The target is a putative PadR family transcriptional regulator from Actinomycetes.

Target sequence: MADQTWPGDWLRGPLVLAVMRILLDGPTYGYAIGTRLEEAGLGSIKGGTLYPLLSRLDASGLVVTQWEQGEGGPGRKYFELTPEGRADFAARSAQWCEFARLTTTFIGEAGS

Starting nanobody, numbered sequentially along the chain: EVQLVESGGGLVQAGGSLRLSCVASGITLRGRVLAWYRQPPGNERDWVATIFLEYIYYADSVKGRFTVSRDNAKNTLYLQMNSLEPEDTATYYCWDKNLKIWGQGTLVTVSS

Predicted structure:
Amino acid sequence: MADQTWPGDWLRGPLVLAVMRILLDGPTYGYAIGTRLEEAGLGSIKGGTLYPLLSRLDASGLVVTQWEQGEGGPGRKYFELTPEGRADFAARSAQWCEFARLTTTFIGEAGS
Amino acid sequence: EVQLVESGGGLVQAGGSLRLSCVASGITLRGRVLAWYRQPPGNERDWVATIFLEYIYYADSVKGRFTVSRDNAKNTLYLQMNSLEPEDTATYYCWDKNLKIWGQGTLVTVSS
């Protein structure tokens, strides 16, 4: 079980990218996204953070939200990246990874 | 003051070509996630392409016909549009993902 607690400030930037990374694997329900984030070591992300983020991605055209009507229960929302969302993730994840590499290198120069 | 200004739109016959420009002032385009969008008359804005450094991603509807390029010396983003079809008629916009700013748009009309 992944059991990581990071400073809240650190996750704010890359959280949207982590969510989109999970959606690359296919359409997914919100609770499953939360589980995947925790398994990846990014900590427990509350629904009050996750669902507004997904809503903003939908509003931006990067994600589509769909209903699945269950026979024995209430309908559930699932989320899927659009082609634009896949391109946005690819571009922004490359940008983030370069930033993270530079930042890690610069900060590490003080240790020797 | 940061501005993005599109130009190069006009009337063109089906099968023709146009090159759109997006000139930036107040910022340097290199290293930014930039995008082209278009809005057909009476419809929602559609994603066309996204660029980060040398990585370029296209919507399926324009892949093979449209090419994005950037001239860092002129601080300009280009959209070369070939084999134009009436369905390509729209106002075209450039977008800076990091600053979340739009240009004013340039109208492209493709006649049959």

All structures and effects on binding described here were computed rather than measured, so they are at best plausible estimates.

## Design 1: G31N

The first swap, G31N in the binder's CDR1, scored above the starting nanobody and became the running best. Gly31 had made a backbone hydrogen bond to target Gln95, and Asn31 made the same bond, so the contacts did not explain the gain. Replacing a flexible glycine may have steadied the loop.

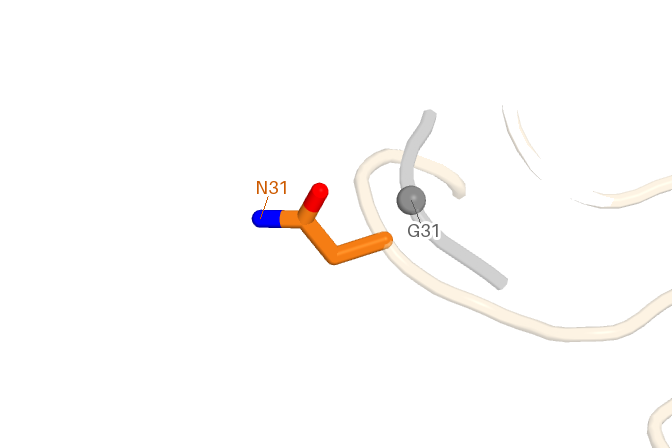
G31N, with the old side chain gray and the new one orange; target residues, blue in other close-ups, are too distant to be drawn. Only one of the repeated predictions is pictured each time, with dashes for its possible hydrogen bonds; the description keeps to bonds found in a majority of the models.

## Design 2: F52Y+Y57H

With F52Y+Y57H, both in CDR2, predicted binding was far weaker than for the running best. Binder Phe52 had rested against target Ala91, Ala94 and Gln95, and binder Tyr57 against Ala87, Ala90 and Ala91. Now the nanobody shifted: Tyr52 met Ala94, Gln95 and Glu98, while His57 lay against Phe89 and Ala90 and hydrogen-bonded to Ser93.

Binder Trp47 and Thr50 found new contacts, but the hydrogen bonds from Asn31 to target Gln95 and from Tyr37 to target Glu84 were lost, as was the contact of Val33 with target Arg92. This design alone could not show which swap was responsible.

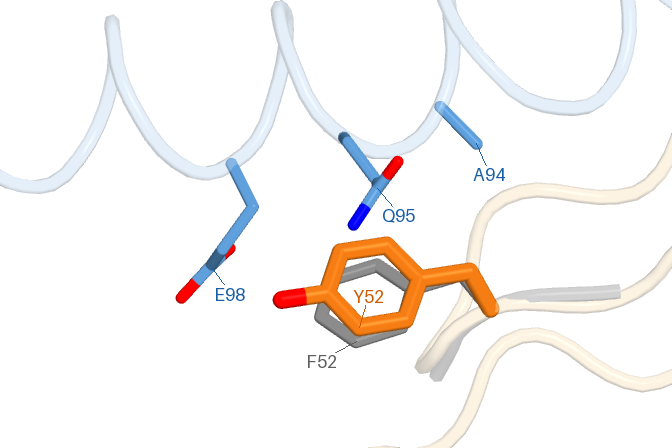
F52Y near target Ala94, Gln95 and Glu98, with the old binder laid onto the new pose.

## Design 3: F52Y+N98S

F52Y+N98S outperformed the running best in silico, and both swaps were carried forward alongside G31N. Binder Tyr52 covered target Ala91, Ala94 and Gln95 just as phenylalanine had. In CDR3, Ser98 gave up the hydrogen bond from Asn98 to target Gln95 and found no stable partner.

These contacts did not account for the gain, and neither swap could be credited alone. Tyrosine was evidently acceptable at position 52, however, which cast suspicion on Y57H in the previous design.

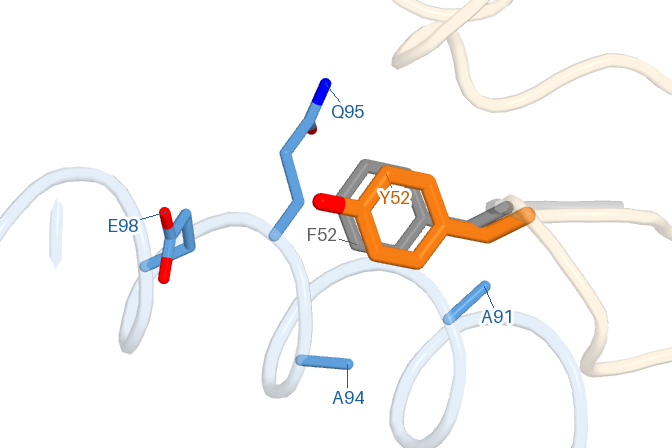
F52Y beside target Ala91, Ala94, Gln95 and Glu98.

## Design 4: Y57F

Y57F scored far below the running best. Binder Tyr57 had lain over target Ala87 and Ala90, whereas Phe57 sat against Phe89, Ala90 and Ala94 in a displaced pose. As in design 2, binder Trp47 gained target Arg86 and Ala90, and Thr50 gained Ala90, while the hydrogen bonds to Gln95 and Glu84 and the contact between binder Val33 and Arg92 disappeared.

Only a hydroxyl had been removed, which suggested that it helped set the nanobody's position, although no hydrogen bond from it to the target was seen.

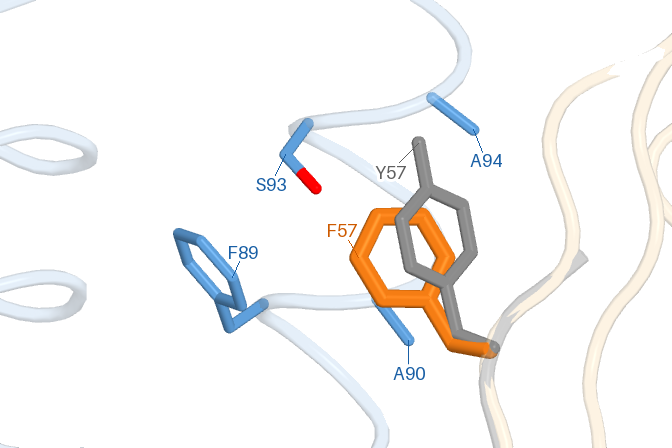
Y57F with target Phe89, Ala90, Ser93 and Ala94, the old binder superposed on the new pose.

## Design 5: Y57A+K97I

Predicted binding was much weaker with Y57A+K97I, and the nanobody could not be placed reliably. Alanine removed the ring that had covered target Ala87 and Ala90. In CDR3, Lys97 had formed a salt bridge with target Asp88 and leaned against Arg92, and isoleucine had no charge to offer the aspartate. Either loss might have been enough.

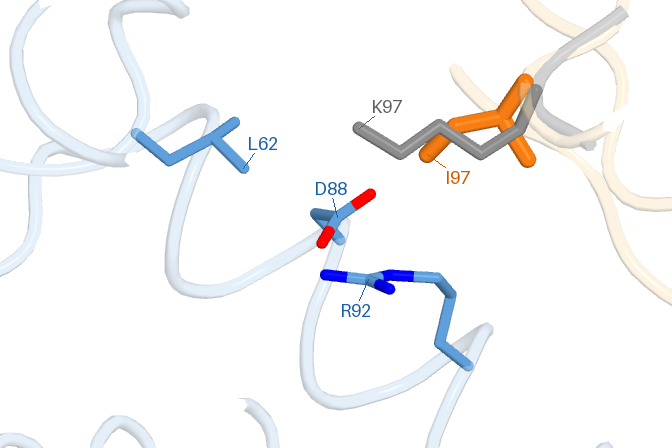
K97I laid onto the earlier pose, near target Leu62, Asp88 and Arg92.

## Design 6: Y52P

The CDR2 swap Y52P underperformed the running best in silico by a wide margin. Binder Tyr52 had spanned target Ala91, Ala94 and Gln95, but the proline variant gave no trustworthy pose from which to read contacts. Proline offers much less surface and constrains the backbone, so both packing and loop shape may have suffered.

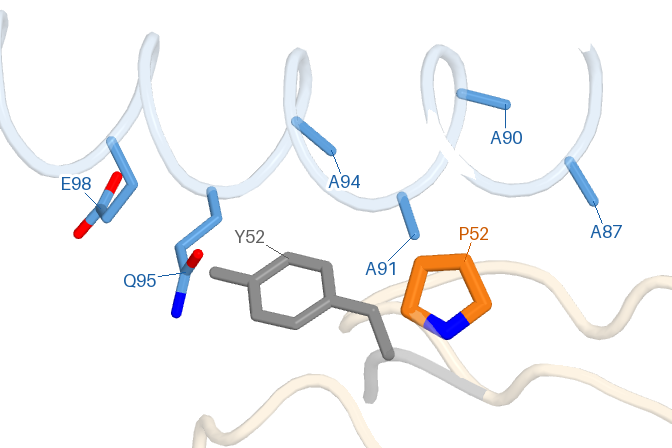
Y52P on the earlier pose, with target residues including Ala91, Ala94 and Gln95.

## Design 7: Y52I

Y52I also scored far below the running best, leaving the binding mode uncertain. Isoleucine is hydrophobic and lacks proline's backbone ring, yet it did not stand in for tyrosine against target Ala91, Ala94 and Gln95. Hydrophobicity alone therefore seemed insufficient here.

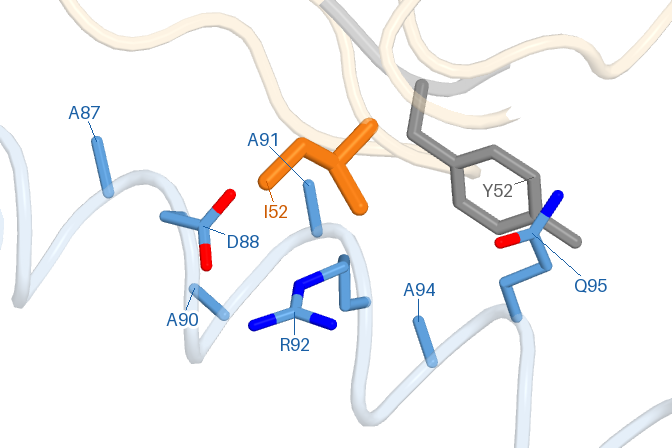
Y52I overlaid on the earlier pose, facing target residues including Ala87, Ala91, Ala94 and Gln95.

## Design 8: Y52L

By the score, Y52L was greatly inferior to the running best, and no convincing complex emerged. Leucine branches farther from the backbone than isoleucine, so branching was unlikely to be the whole problem. More probably, the small side chains of target Ala91 and Ala94 left a shallow surface that suited a broad, flat ring.

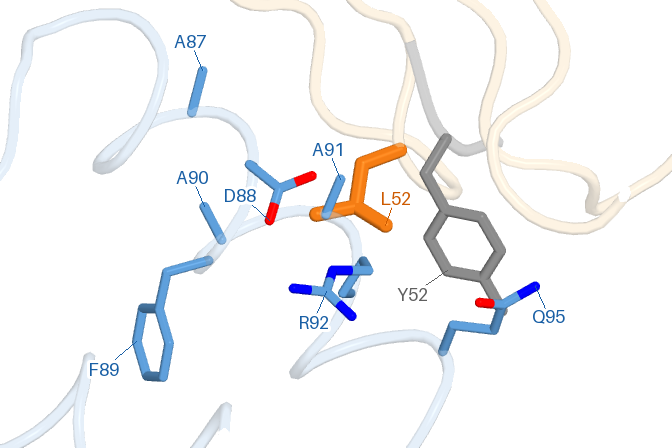
Y52L placed on the earlier pose, with nearby target residues including Ala90, Ala91 and Gln95.

## Design 9: N31Y+Y52P

Combining CDR1 and CDR2 swaps in N31Y+Y52P made predicted binding far weaker. Without a dependable pose, it was unclear whether binder Tyr31 could keep the backbone hydrogen bond of Asn31 to target Gln95. Y52P had already caused a large drop alone, so this showed only that N31Y did not rescue it.

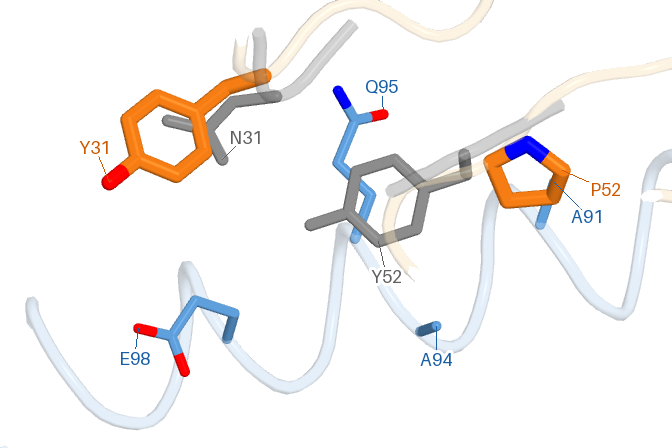
N31Y+Y52P on the earlier pose, with target Ala91, Ala94, Gln95 and Glu98.

## Design 10: Y52R

Y52R scored far below the running best, with no well-defined placement on the target. Arginine has a planar end, but that end is charged and carried on a flexible chain. It was probably a poor match for the methyl groups of target Ala91 and Ala94, where the tyrosine ring had rested.

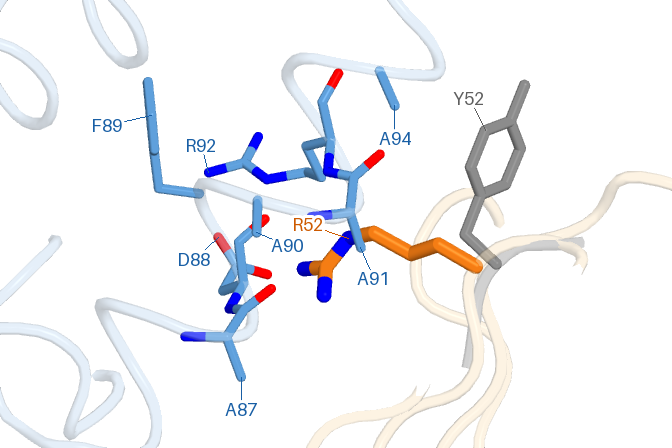
Y52R superposed on the earlier pose, among target residues including Ala90, Ala91, Arg92 and Ala94.

## Design 11: R32E+Y52L

In silico, R32E+Y52L heavily underperformed the running best, and its pose was unresolved. Binder Arg32 in CDR1 had only grazed target Gln95, while Tyr52 had packed directly against that residue and the nearby alanines. Because Y52L alone had a similar outcome, the effect of reversing the charge at position 32 remained unknown.

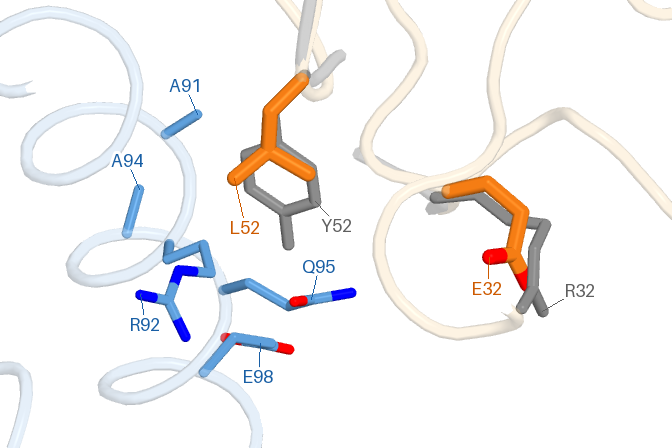
R32E+Y52L laid onto the earlier pose, beside target Ala91, Arg92, Ala94, Gln95 and Glu98.

## Design 12: N31K

N31K scored about level with the running best, which kept its asparagine. Binder Lys31 made the same backbone hydrogen bond to target Gln95 as Asn31. Glycine, asparagine and lysine had now all supported that bond, consistent with the first gain having come from replacing glycine rather than from a particular side-chain contact.

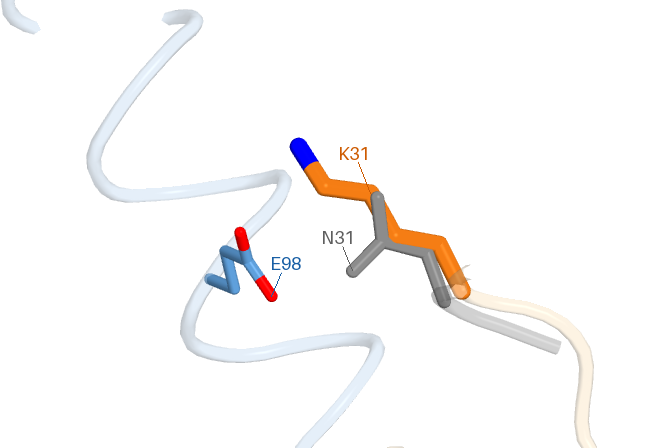
N31K shown with target Glu98.

## Design 13: V33K

Predicted binding became far weaker with V33K in CDR1. Binder Val33 had nestled against target Ala91, Arg92 and Gln95, whereas the lysine variant had no reliable position on the target. A long, positive side chain probably fitted this compact site poorly and may also have been repelled by Arg92.

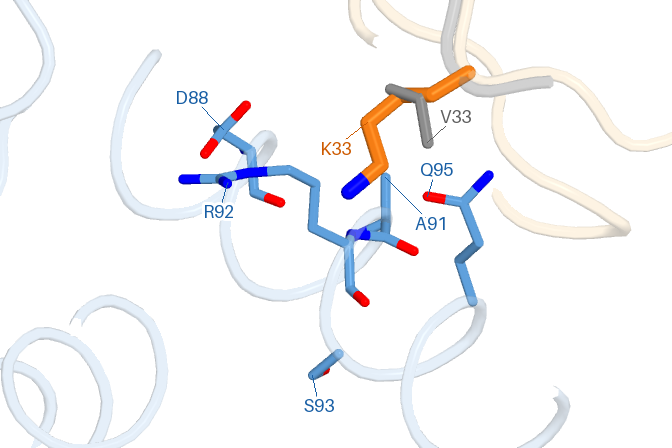
V33K on the earlier pose, with target Asp88, Ala91, Arg92, Ser93 and Gln95.

## Design 14: Y52R+Y57K

The double swap Y52R+Y57K was far inferior to the running best by the score, and its contacts could not be assigned. The two CDR2 tyrosines had together covered target Ala87, Ala90, Ala91 and Ala94, a nonpolar patch with little to offer charged side chains. Y52R was already damaging alone, so any added cost of Y57K could not be separated.

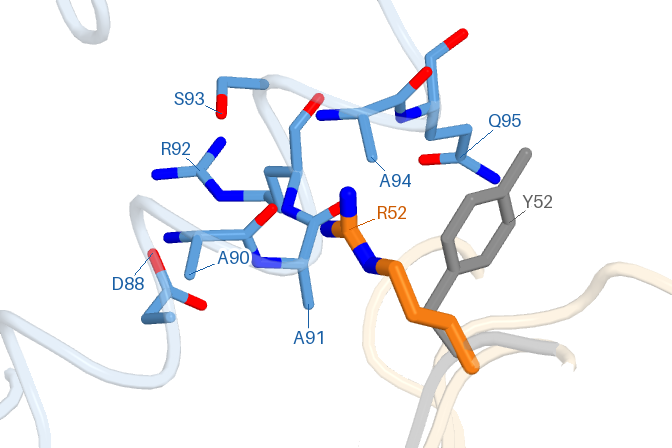
Y52R overlaid on the earlier pose, near target residues including Ala91, Arg92, Ala94 and Gln95.

## Design 15: Y52V

Y52V scored far below the running best and yielded no credible pose. Valine was presumably too small to span target Ala91, Ala94 and Gln95 as binder Tyr52 had. Together with the larger isoleucine and leucine, it pointed to a need for aromatic shape at this position.

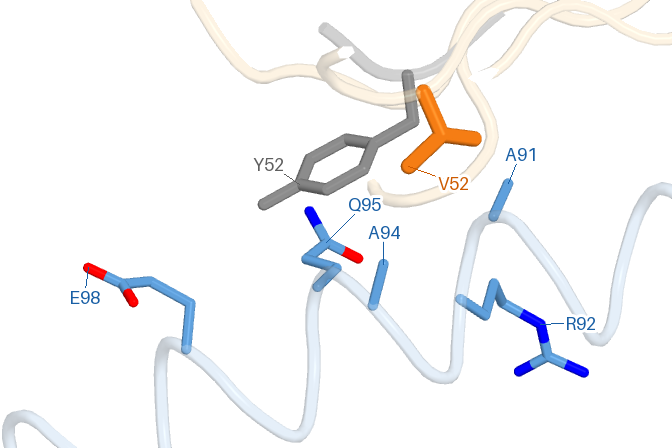
Y52V placed on the earlier pose, with target Ala91, Arg92, Ala94, Gln95 and Glu98.

## Design 16: K97R

K97R in CDR3 outperformed the running best in silico and was kept. Like the lysine, binder Arg97 formed a salt bridge with target Asp88 and lay against target Arg92 despite their like charges. The unchanged partners left the gain unexplained, though a guanidinium group can engage a carboxylate more fully and can stack with another arginine.

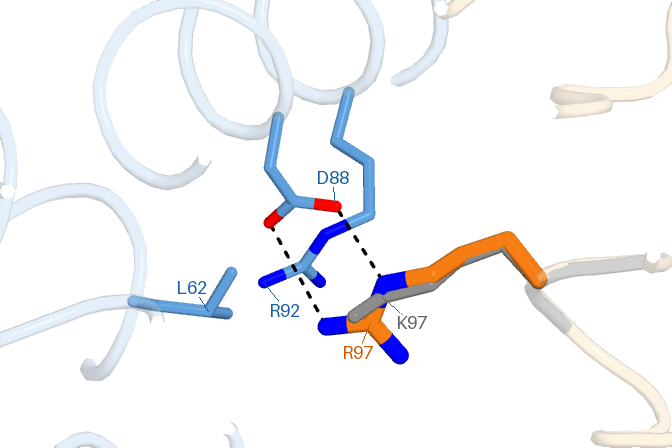
K97R with target Leu62, Asp88 and Arg92.

## What the predictions favor

The overall best design carried G31N+F52Y+K97R+N98S. It scored far above the start, and its interface was predicted with confidence.

Final sequence: EVQLVESGGGLVQAGGSLRLSCVASGITLRNRVLAWYRQPPGNERDWVATIYLEYIYYADSVKGRFTVSRDNAKNTLYLQMNSLEPEDTATYYCWDRSLKIWGQGTLVTVSS

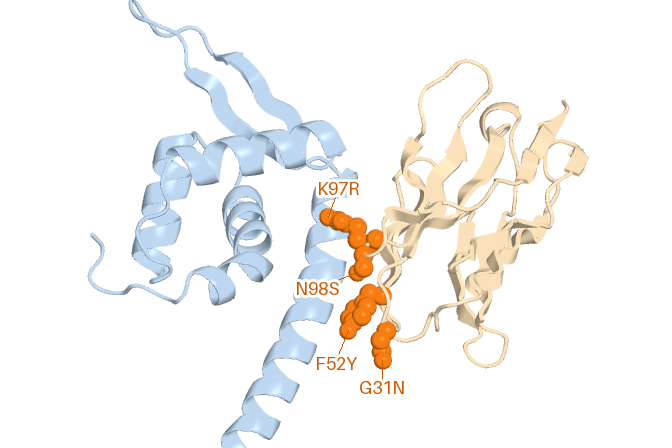
The whole final complex, with the target pale blue, the binder pale orange and the side chains that differ from the start as orange spheres.

The target offered a helical surface with a patch of alanines bordered by charged and polar residues. The predictions favor covering that patch with CDR2 aromatics: tyrosine or phenylalanine at binder position 52, over Ala91, Ala94 and Gln95, and tyrosine in particular at 57, over Ala87 and Ala90. They also favor a compact valine at 33, against target Ala91 and Arg92, and a positive residue at 97, preferably arginine, paired with target Asp88.

Binder position 31 made a backbone hydrogen bond to Gln95 and did about equally well with asparagine or lysine, while the bond from position 98 was dispensable in the combination tried. In the framework, Tyr37 hydrogen-bonded to target Glu84, and Trp47 rested on Pro83, Glu84 and Ala87, although neither binder residue was varied. The predictions argue against aliphatic residues, proline or arginine at 52, lysine at 33, and even the loss of the hydroxyl at 57.